Side-chain recognition between a minibinder and a Curtobacterium tetratricopeptide repeat protein

A protein surface that mixes hydrocarbon with charge poses a double problem: a partner must cover the nonpolar groups while compensating any polar group that it deprives of water. The site considered here, on a tetratricopeptide repeat protein from Curtobacterium, was of this kind, with leucine, valine and methionine side chains lying among acidic and hydrogen-bonding ones on a largely helical surface. Its partner was a helical minibinder of 93 residues.

The target sequence, which may represent a single domain, was: MSEYDVLVAECVGTALEAVMRQHRGKALLANGETERAVEDFQRAVELRRTADPVLLASAEQGLAVARARVDRGSSQPKWRATGW

The starting binder was: SNLTPEERKNRKAGALYKFLPILRGKLKNGEDPTAESKLQLLEMLEVFASLKMTKKSDKAVAKIYKEVDKTDDADEIIKLLNKFEIVLQELGF

The predicted pose of the binder on its target:
């Protein structure tokens, strides 16, 4: 977790910010910190609006998964099983 | 910020270097789709080129970029990622 915090901070305002936020979002979901994960995925989607459609779709999928888990109030890590 | 332009370039290059082992692990384990990791590596190489660190490193990265762009094989992408890591190590990271 702390390694991603440093990476996100160093990359704010660049294309790398979206990459770092998506990976931190996945780690936050795995730790059950789903509301923080929503924040990271939401920012990644914003930053990727004009990026390659594959990258945008990946960020949007992460946001959708994170939002669904916030709504249900529980989560199981699924990222290894689906490549997500 | 009080950072000089050179200090900002070095911090961004350092962030690239710190992330490469993470991306390599995801490629080796199949954690993310290979196509996504490929696009992330291409994006990282583009960011590096934008820093204008040195002529030698820019030339090396341009070659790596073309080779990554041509392949969808995870093992080949890892080999090219390792080449990029060496470029960064030679710059002192």
């Amino acid at each position: 977790m702390s390694e991603y915090d440093v990476l996100v901070a160093e990359c704010v305002g660049t294309a790398l910010e979206a990459v770092m936020r998506q990976h931190r979002g996945k780690a936050l979901l795995a730790n059950g910190e789903t509301e923080r994960a929503v924040e990271d995925f939401q920012r990644a989607v914003e930053l990727r609006r004009t990026a390659d459609p594959v990258l945008l779709a990946s960020a949007e999928q992460g946001l959708a998964v994170a939002r669904a888990r916030v709504d249900r109030g529980s989560s199981q890590p699924k990222w290894r099983a689906t490549g997500w | 910020s009080n950072l000089t332009p050179e200090e900002r370039k070095n911090r961004k290059a350092g962030a690239l270097y710190k992330f490469l082992p993470i991306l390599r692990g995801k490629l080796k384990n199949g954690e993310d789709p290979t196509a996504e990791s490929k696009l992330q590596l291409l994006e990282m190489l583009e960011v590096f080129a934008s820093l204008k660190m040195t002529k030698k490193s820019d030339k090396a990265v341009a070659k790596i970029y073309k080779e990554v762009d041509k392949t969808d094989d995870a093992d080949e992408i890892i080999k090219l990622l390792n080449k990029f890591e060496i470029v960064l190590q030679e710059l002192g990271f």

All structures were predicted, and every effect described came from a computed assessment of the interface rather than a measurement. Each variant was compared with its parent, the best design up to that point.

In this binder, F19V did not appreciably alter predicted binding. Phe19, on the binder's first helix, lay against Val19, Met20 and His23 of the target. Valine kept only the contact with Met20, while binder Ile22 came to rest on target His23 and binder Gln40 lost its contact with target Val19. A smaller nonpolar group thus seemed tolerable, perhaps because a neighbour covered some of the vacated surface. The starting design remained the parent.

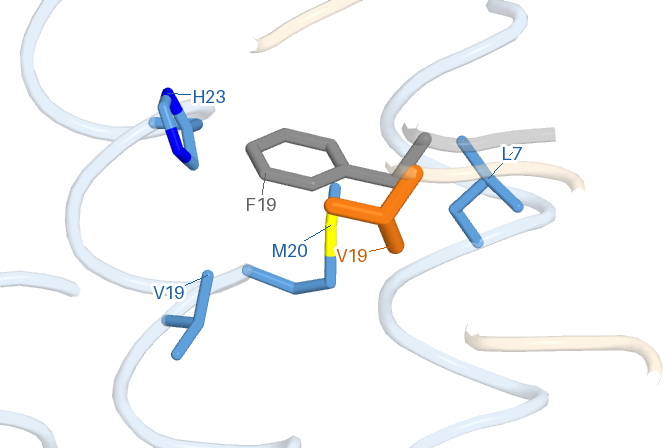
F19V beside target Leu7, Val19, Met20 and His23, with the old side chain in gray, the new one in orange and target residues in blue. Throughout, dashed lines are the polar contacts of just the one model drawn; only those that persist from model to model count as bonds in the text.

The change E31D left the binder's modelled hold on the target neither tighter nor looser. Neither acid made a lasting contact with the target from this loop position, and the edit shortened the side chain without changing its charge. It was not retained.

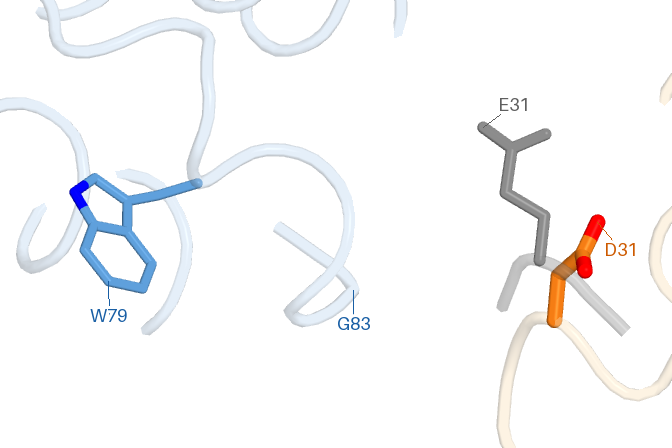
E31D, shown with target Trp79 and Gly83.

With L39E, predicted binding deteriorated relative to the parent. Leu39, on the binder's second helix, had rested against target Asp52, Val54 and Leu55. The variant could not be placed reliably on the target, but a carboxylate would plausibly be ill suited to aliphatic neighbours and repelled by the aspartate. Leucine was kept.

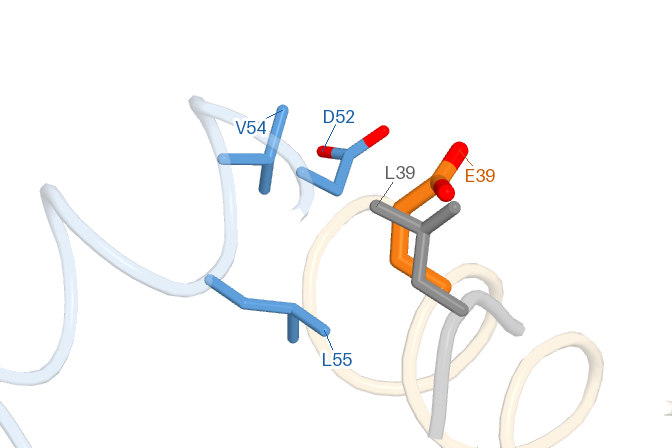
L39E, shown with target Asp52, Val54 and Leu55.

The pair L16V and E31I was computed to be unfavorable for binding. In the parent, Leu16 of the binder's first helix met the target's own Leu16, whereas binder Glu31 had no steady partner. Valine may have been too short to preserve the nonpolar contact, but the variant's position was uncertain and the two effects could not be separated. Neither edit was kept.

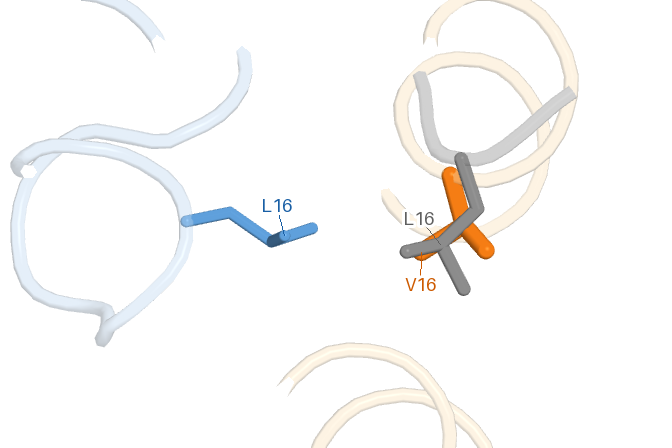
L16V, shown with target Leu16.

Once D32Q was in the sequence, expected affinity was much lower. Asp32, in the binder's loop, had formed a salt bridge with target Lys26, which a neutral amide cannot reproduce. No dependable arrangement emerged for the variant, however, so it was unclear whether charge or some other property of the residue was responsible. The parent was unchanged.

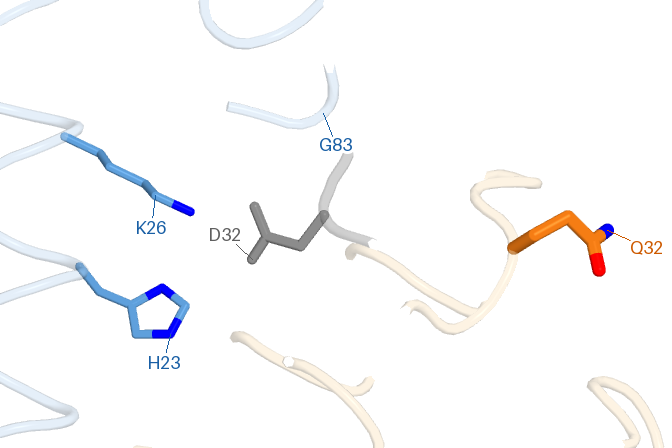
D32Q, laid onto the parent's pose, with target His23, Lys26 and Gly83.

Following F19E, the binder was predicted to bind far more weakly, and the edit was dropped. The model did not settle on a bound geometry. In the parent's arrangement, glutamate would have brought a charge against target Val19 and Met20, where the phenyl ring had lain, probably shedding water with little compensation.

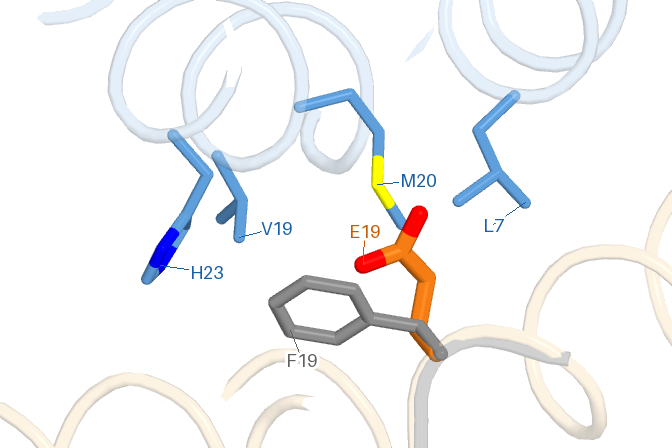
F19E, laid onto the parent's pose, with target Leu7, Val19, Met20 and His23.

In the same parent, F19H reduced predicted binding. Histidine preserved a flat ring, but its contacts could not be assigned with confidence. Since valine had been tolerated, the patch around target Val19 and Met20 appeared to need nonpolar character more than aromatic shape. The binder kept Phe19.

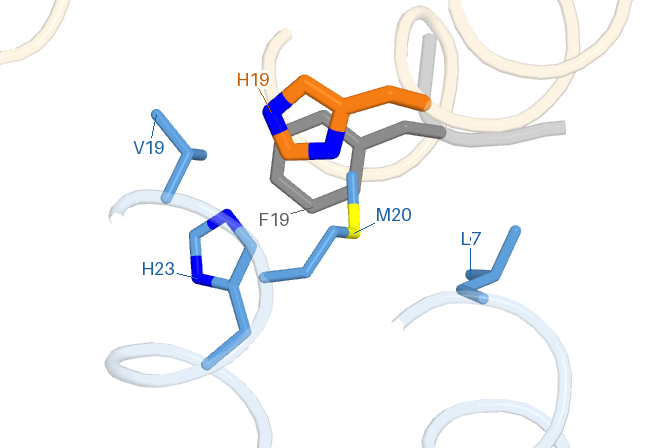
F19H, shown with target Leu7, Val19, Met20 and His23.

The change D32I made the modelled hold on the target much tighter. The salt bridge to target Lys26 disappeared, isoleucine only grazed target His23, and binder Phe19 gained a contact with target Leu7. The ion pair was therefore dispensable, and its loss alone could not explain the glutamine result. A branched nonpolar residue may have altered the loop and the seating of the first helix, although its own slight contact hardly accounted for so large a gain. This variant became the parent.

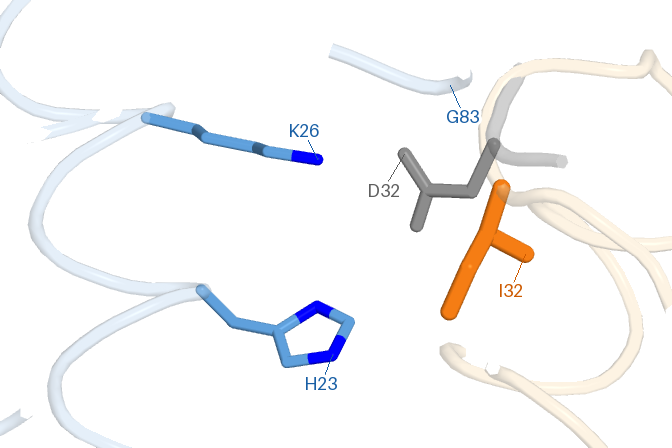
D32I, shown with target His23, Lys26 and Gly83.

With L16I, predicted binding improved relative to the new parent. Isoleucine lay against target Leu16 just as leucine had, so the gain came with no new partner. Moving the branch nearer the backbone while keeping the same volume may have given a closer fit, one that the smaller valine might not provide. The edit was carried forward alongside D32I.

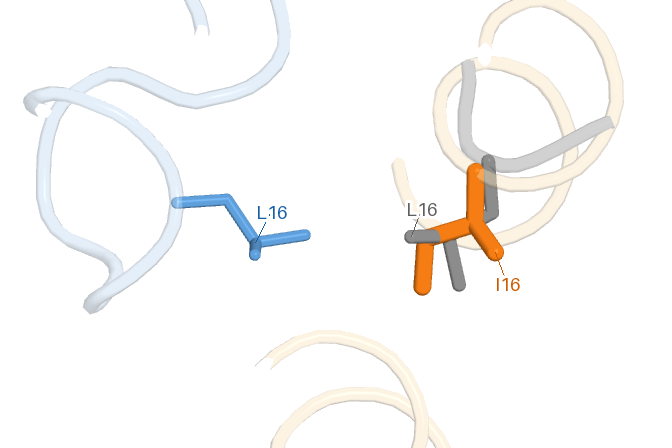
L16I, shown with target Leu16.

E31K was unfavorable for computed binding. In this parent, binder Glu31 lay at the edge of contact with target Lys26 and Gly83. Lysine did likewise, but a hydrogen bond between the binder's own Lys26 and target Tyr4 was lost. Placing a positive charge near the target's lysine may have disturbed the loop, a reading consistent with the earlier tolerance of aspartate. Glutamate was retained.

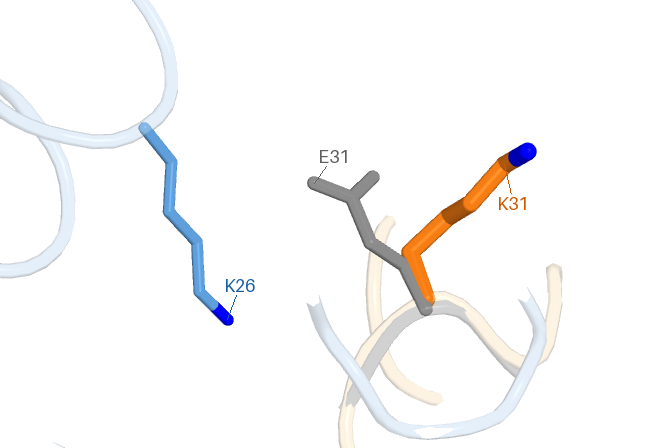
E31K, shown with target Lys26.

Once R11N and F19N were both present, expected affinity was much lower. Arg11, on the binder's first helix, had lain along target Glu10 and formed a salt bridge with it, while binder Phe19 had covered target Leu7, Val19, Met20 and His23. The variant had no trustworthy placement. Asparagine offers neither a positive charge nor a broad nonpolar face, so either edit could have contributed, and both were discarded.

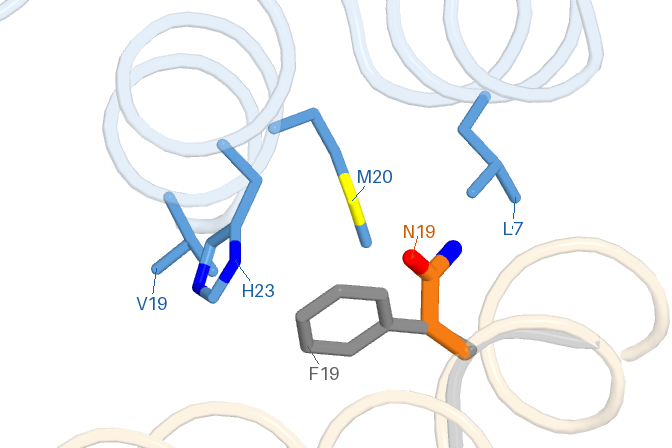
F19N, laid onto the parent's pose, with target Leu7, Val19, Met20 and His23.

Following Q40M, the binder was predicted to bind far more weakly. Gln40, on its second helix, had touched target Val19 and formed a hydrogen bond with target His23. Methionine reached both residues but lacked that bond. Binder Lys26 also lost its hydrogen bond to the same histidine, and binder Phe19 and Ile22 parted from target Leu7 and Tyr4, respectively, although binder Lys18 gained contact with that leucine. The amide probably helped organize the polar contacts around the histidine, and it was kept.

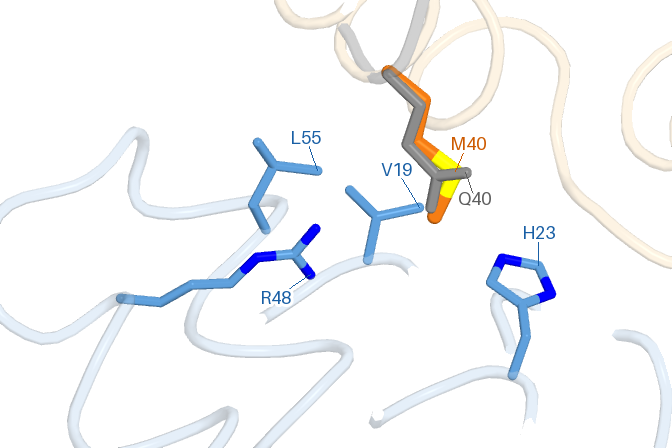
Q40M, shown with target Val19, His23, Arg48 and Leu55.

In this binder, R11S reduced modelled binding. Serine scarcely reached target Glu10, with which arginine had made both close contact and a salt bridge. Binder Lys18 took up an ion pair with that glutamate and settled against target Leu7, but this apparently did not replace what the long cationic side chain had supplied. Arg11 stayed in the binder.

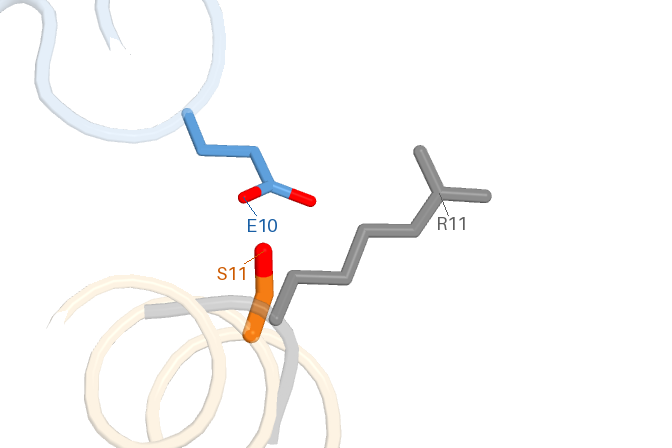
R11S, shown with target Glu10.

The combined change F19Y and E43M made the predicted hold much looser. Tyrosine remained against target Val19, Met20 and His23 and added a hydrogen bond to the histidine, but lost target Leu7. Methionine, on the binder's second helix, pressed against target Ala15, Leu16 and Leu55, which glutamate had only brushed. Meanwhile, hydrogen bonds vanished from binder Lys26 to target Tyr4 and His23, and from binder Glu36 to target Gln22. The local gains seemed to come at the expense of established polar contacts, though neither edit could be blamed alone. Both were dropped.

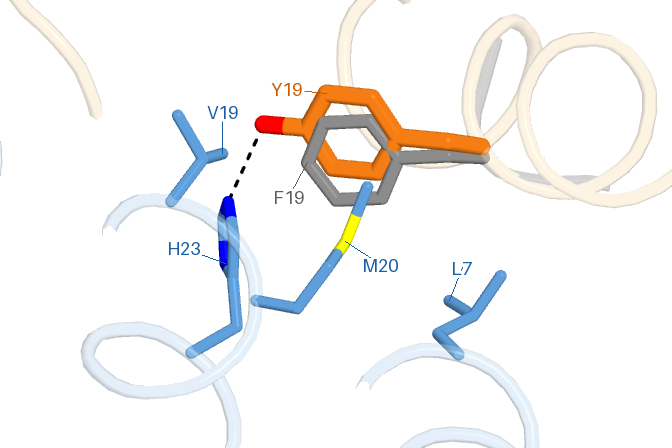
F19Y, shown with target Leu7, Val19, Met20 and His23.

With A15M and I22K together, computed binding deteriorated sharply. On the binder's first helix, Ala15 had sat against target Glu10, and Ile22 against target Glu3 and Tyr4. Methionine may have crowded a space suited to a methyl group, or lysine may have been a poor substitute for a compact nonpolar residue. Without a reliable bound structure the cause remained open, and the parent stood.

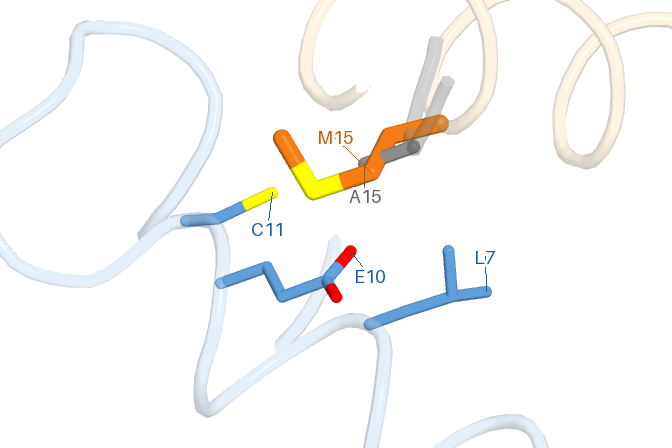
A15M, shown with target Leu7, Glu10 and Cys11.

The pair K18D and E31T was strongly unfavorable for predicted binding. Binder Lys18 had lightly touched target Glu3, Val6 and Leu7, and aspartate stayed near only the leucine. In the loop, threonine kept a marginal contact with target Gly83 but none with target Lys26. Binder Phe19 lost target Leu7, and binder Lys26 lost its hydrogen bond to target Tyr4. New links from binder Lys12 to the backbone of target Glu10, and from binder Glu43 to target Arg48, did not compensate. An added carboxylate facing an acidic target helix may have been costly, but its effect was not isolated. Neither edit was retained.

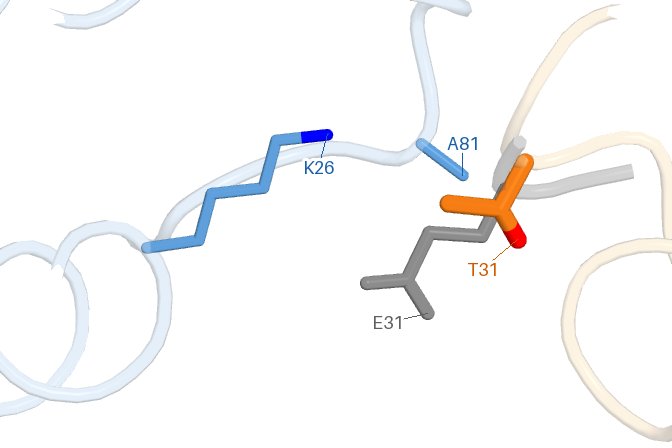
E31T, shown with target Lys26 and Ala81.

Once K12R and L81M were in the sequence, expected affinity was higher. Lys12, on the binder's first helix, had rested on Thr14 in a target loop. Arginine preserved that contact and added hydrogen bonds to the backbone of target Glu10 and Val12, a role suited to the several donors of a guanidinium group. Binder Val47 also reached target Thr14, while binder Ile22 lost contact with target Tyr4. Position 81, on the binder's fourth helix, had no persistent target contact before or after. Arginine was thus the likelier contributor, although no variant separated the two, and both edits were kept.

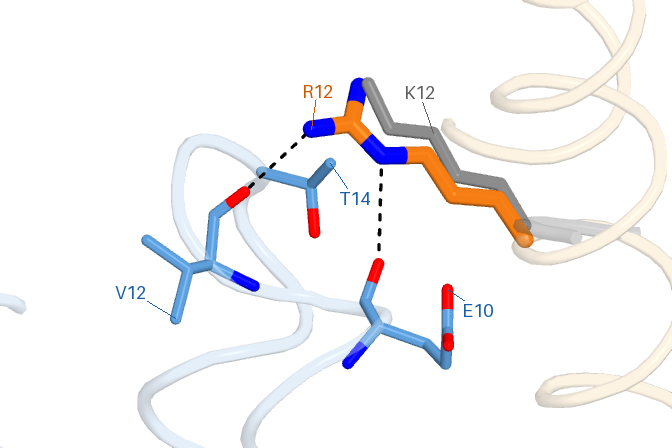
K12R, shown with target Glu10, Val12 and Thr14.

The best design overall carried K12R, L16I, D32I and L81M. Its interface was modelled with confidence, and its predicted binding was far better than that of the start.

Its sequence was: SNLTPEERKNRRAGAIYKFLPILRGKLKNGEIPTAESKLQLLEMLEVFASLKMTKKSDKAVAKIYKEVDKTDDADEIIKLMNKFEIVLQELGF

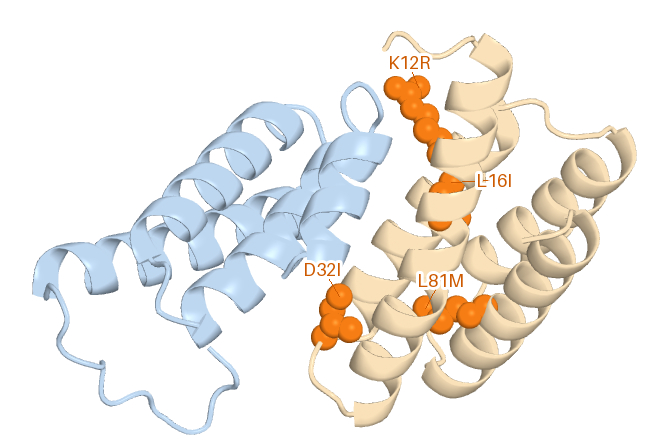
The whole final complex, with the target in pale blue, the binder in pale orange and the side chains that differ from the start as orange spheres.

Taken together, the predictions favored a binder that covered the target's nonpolar surface with nonpolar side chains. Binder Phe19 lay over target Leu7, Val19 and Met20, binder Leu39 over target Val54 and Leu55, and binder Ile16 against target Leu16, joined there by the binder's Met44 and Val47, which were never varied. At loop position 32 of the binder, isoleucine was preferred to both aspartate and glutamine.

Around this core, the predictions favored long polar side chains with definite partners: binder Arg11 for the carboxylate of target Glu10, binder Gln40 for target His23, and probably binder Arg12 for the backbone at target Glu10 and Val12. An acid was preferred to lysine at binder position 31. The best design also preserved the hydrogen bonds from binder Lys26 to target Tyr4 and His23, and from binder Glu36 to target Gln22 and Ser58. The models argued against charged or strongly polar groups at binder position 19, an acid at 39, a short side chain at 11 and methionine in place of the amide at 40. On the weaker evidence of paired edits, they also advised caution with bulk at 15, valine at 16, an acid at 18, tyrosine at 19, lysine at 22 and methionine at 43.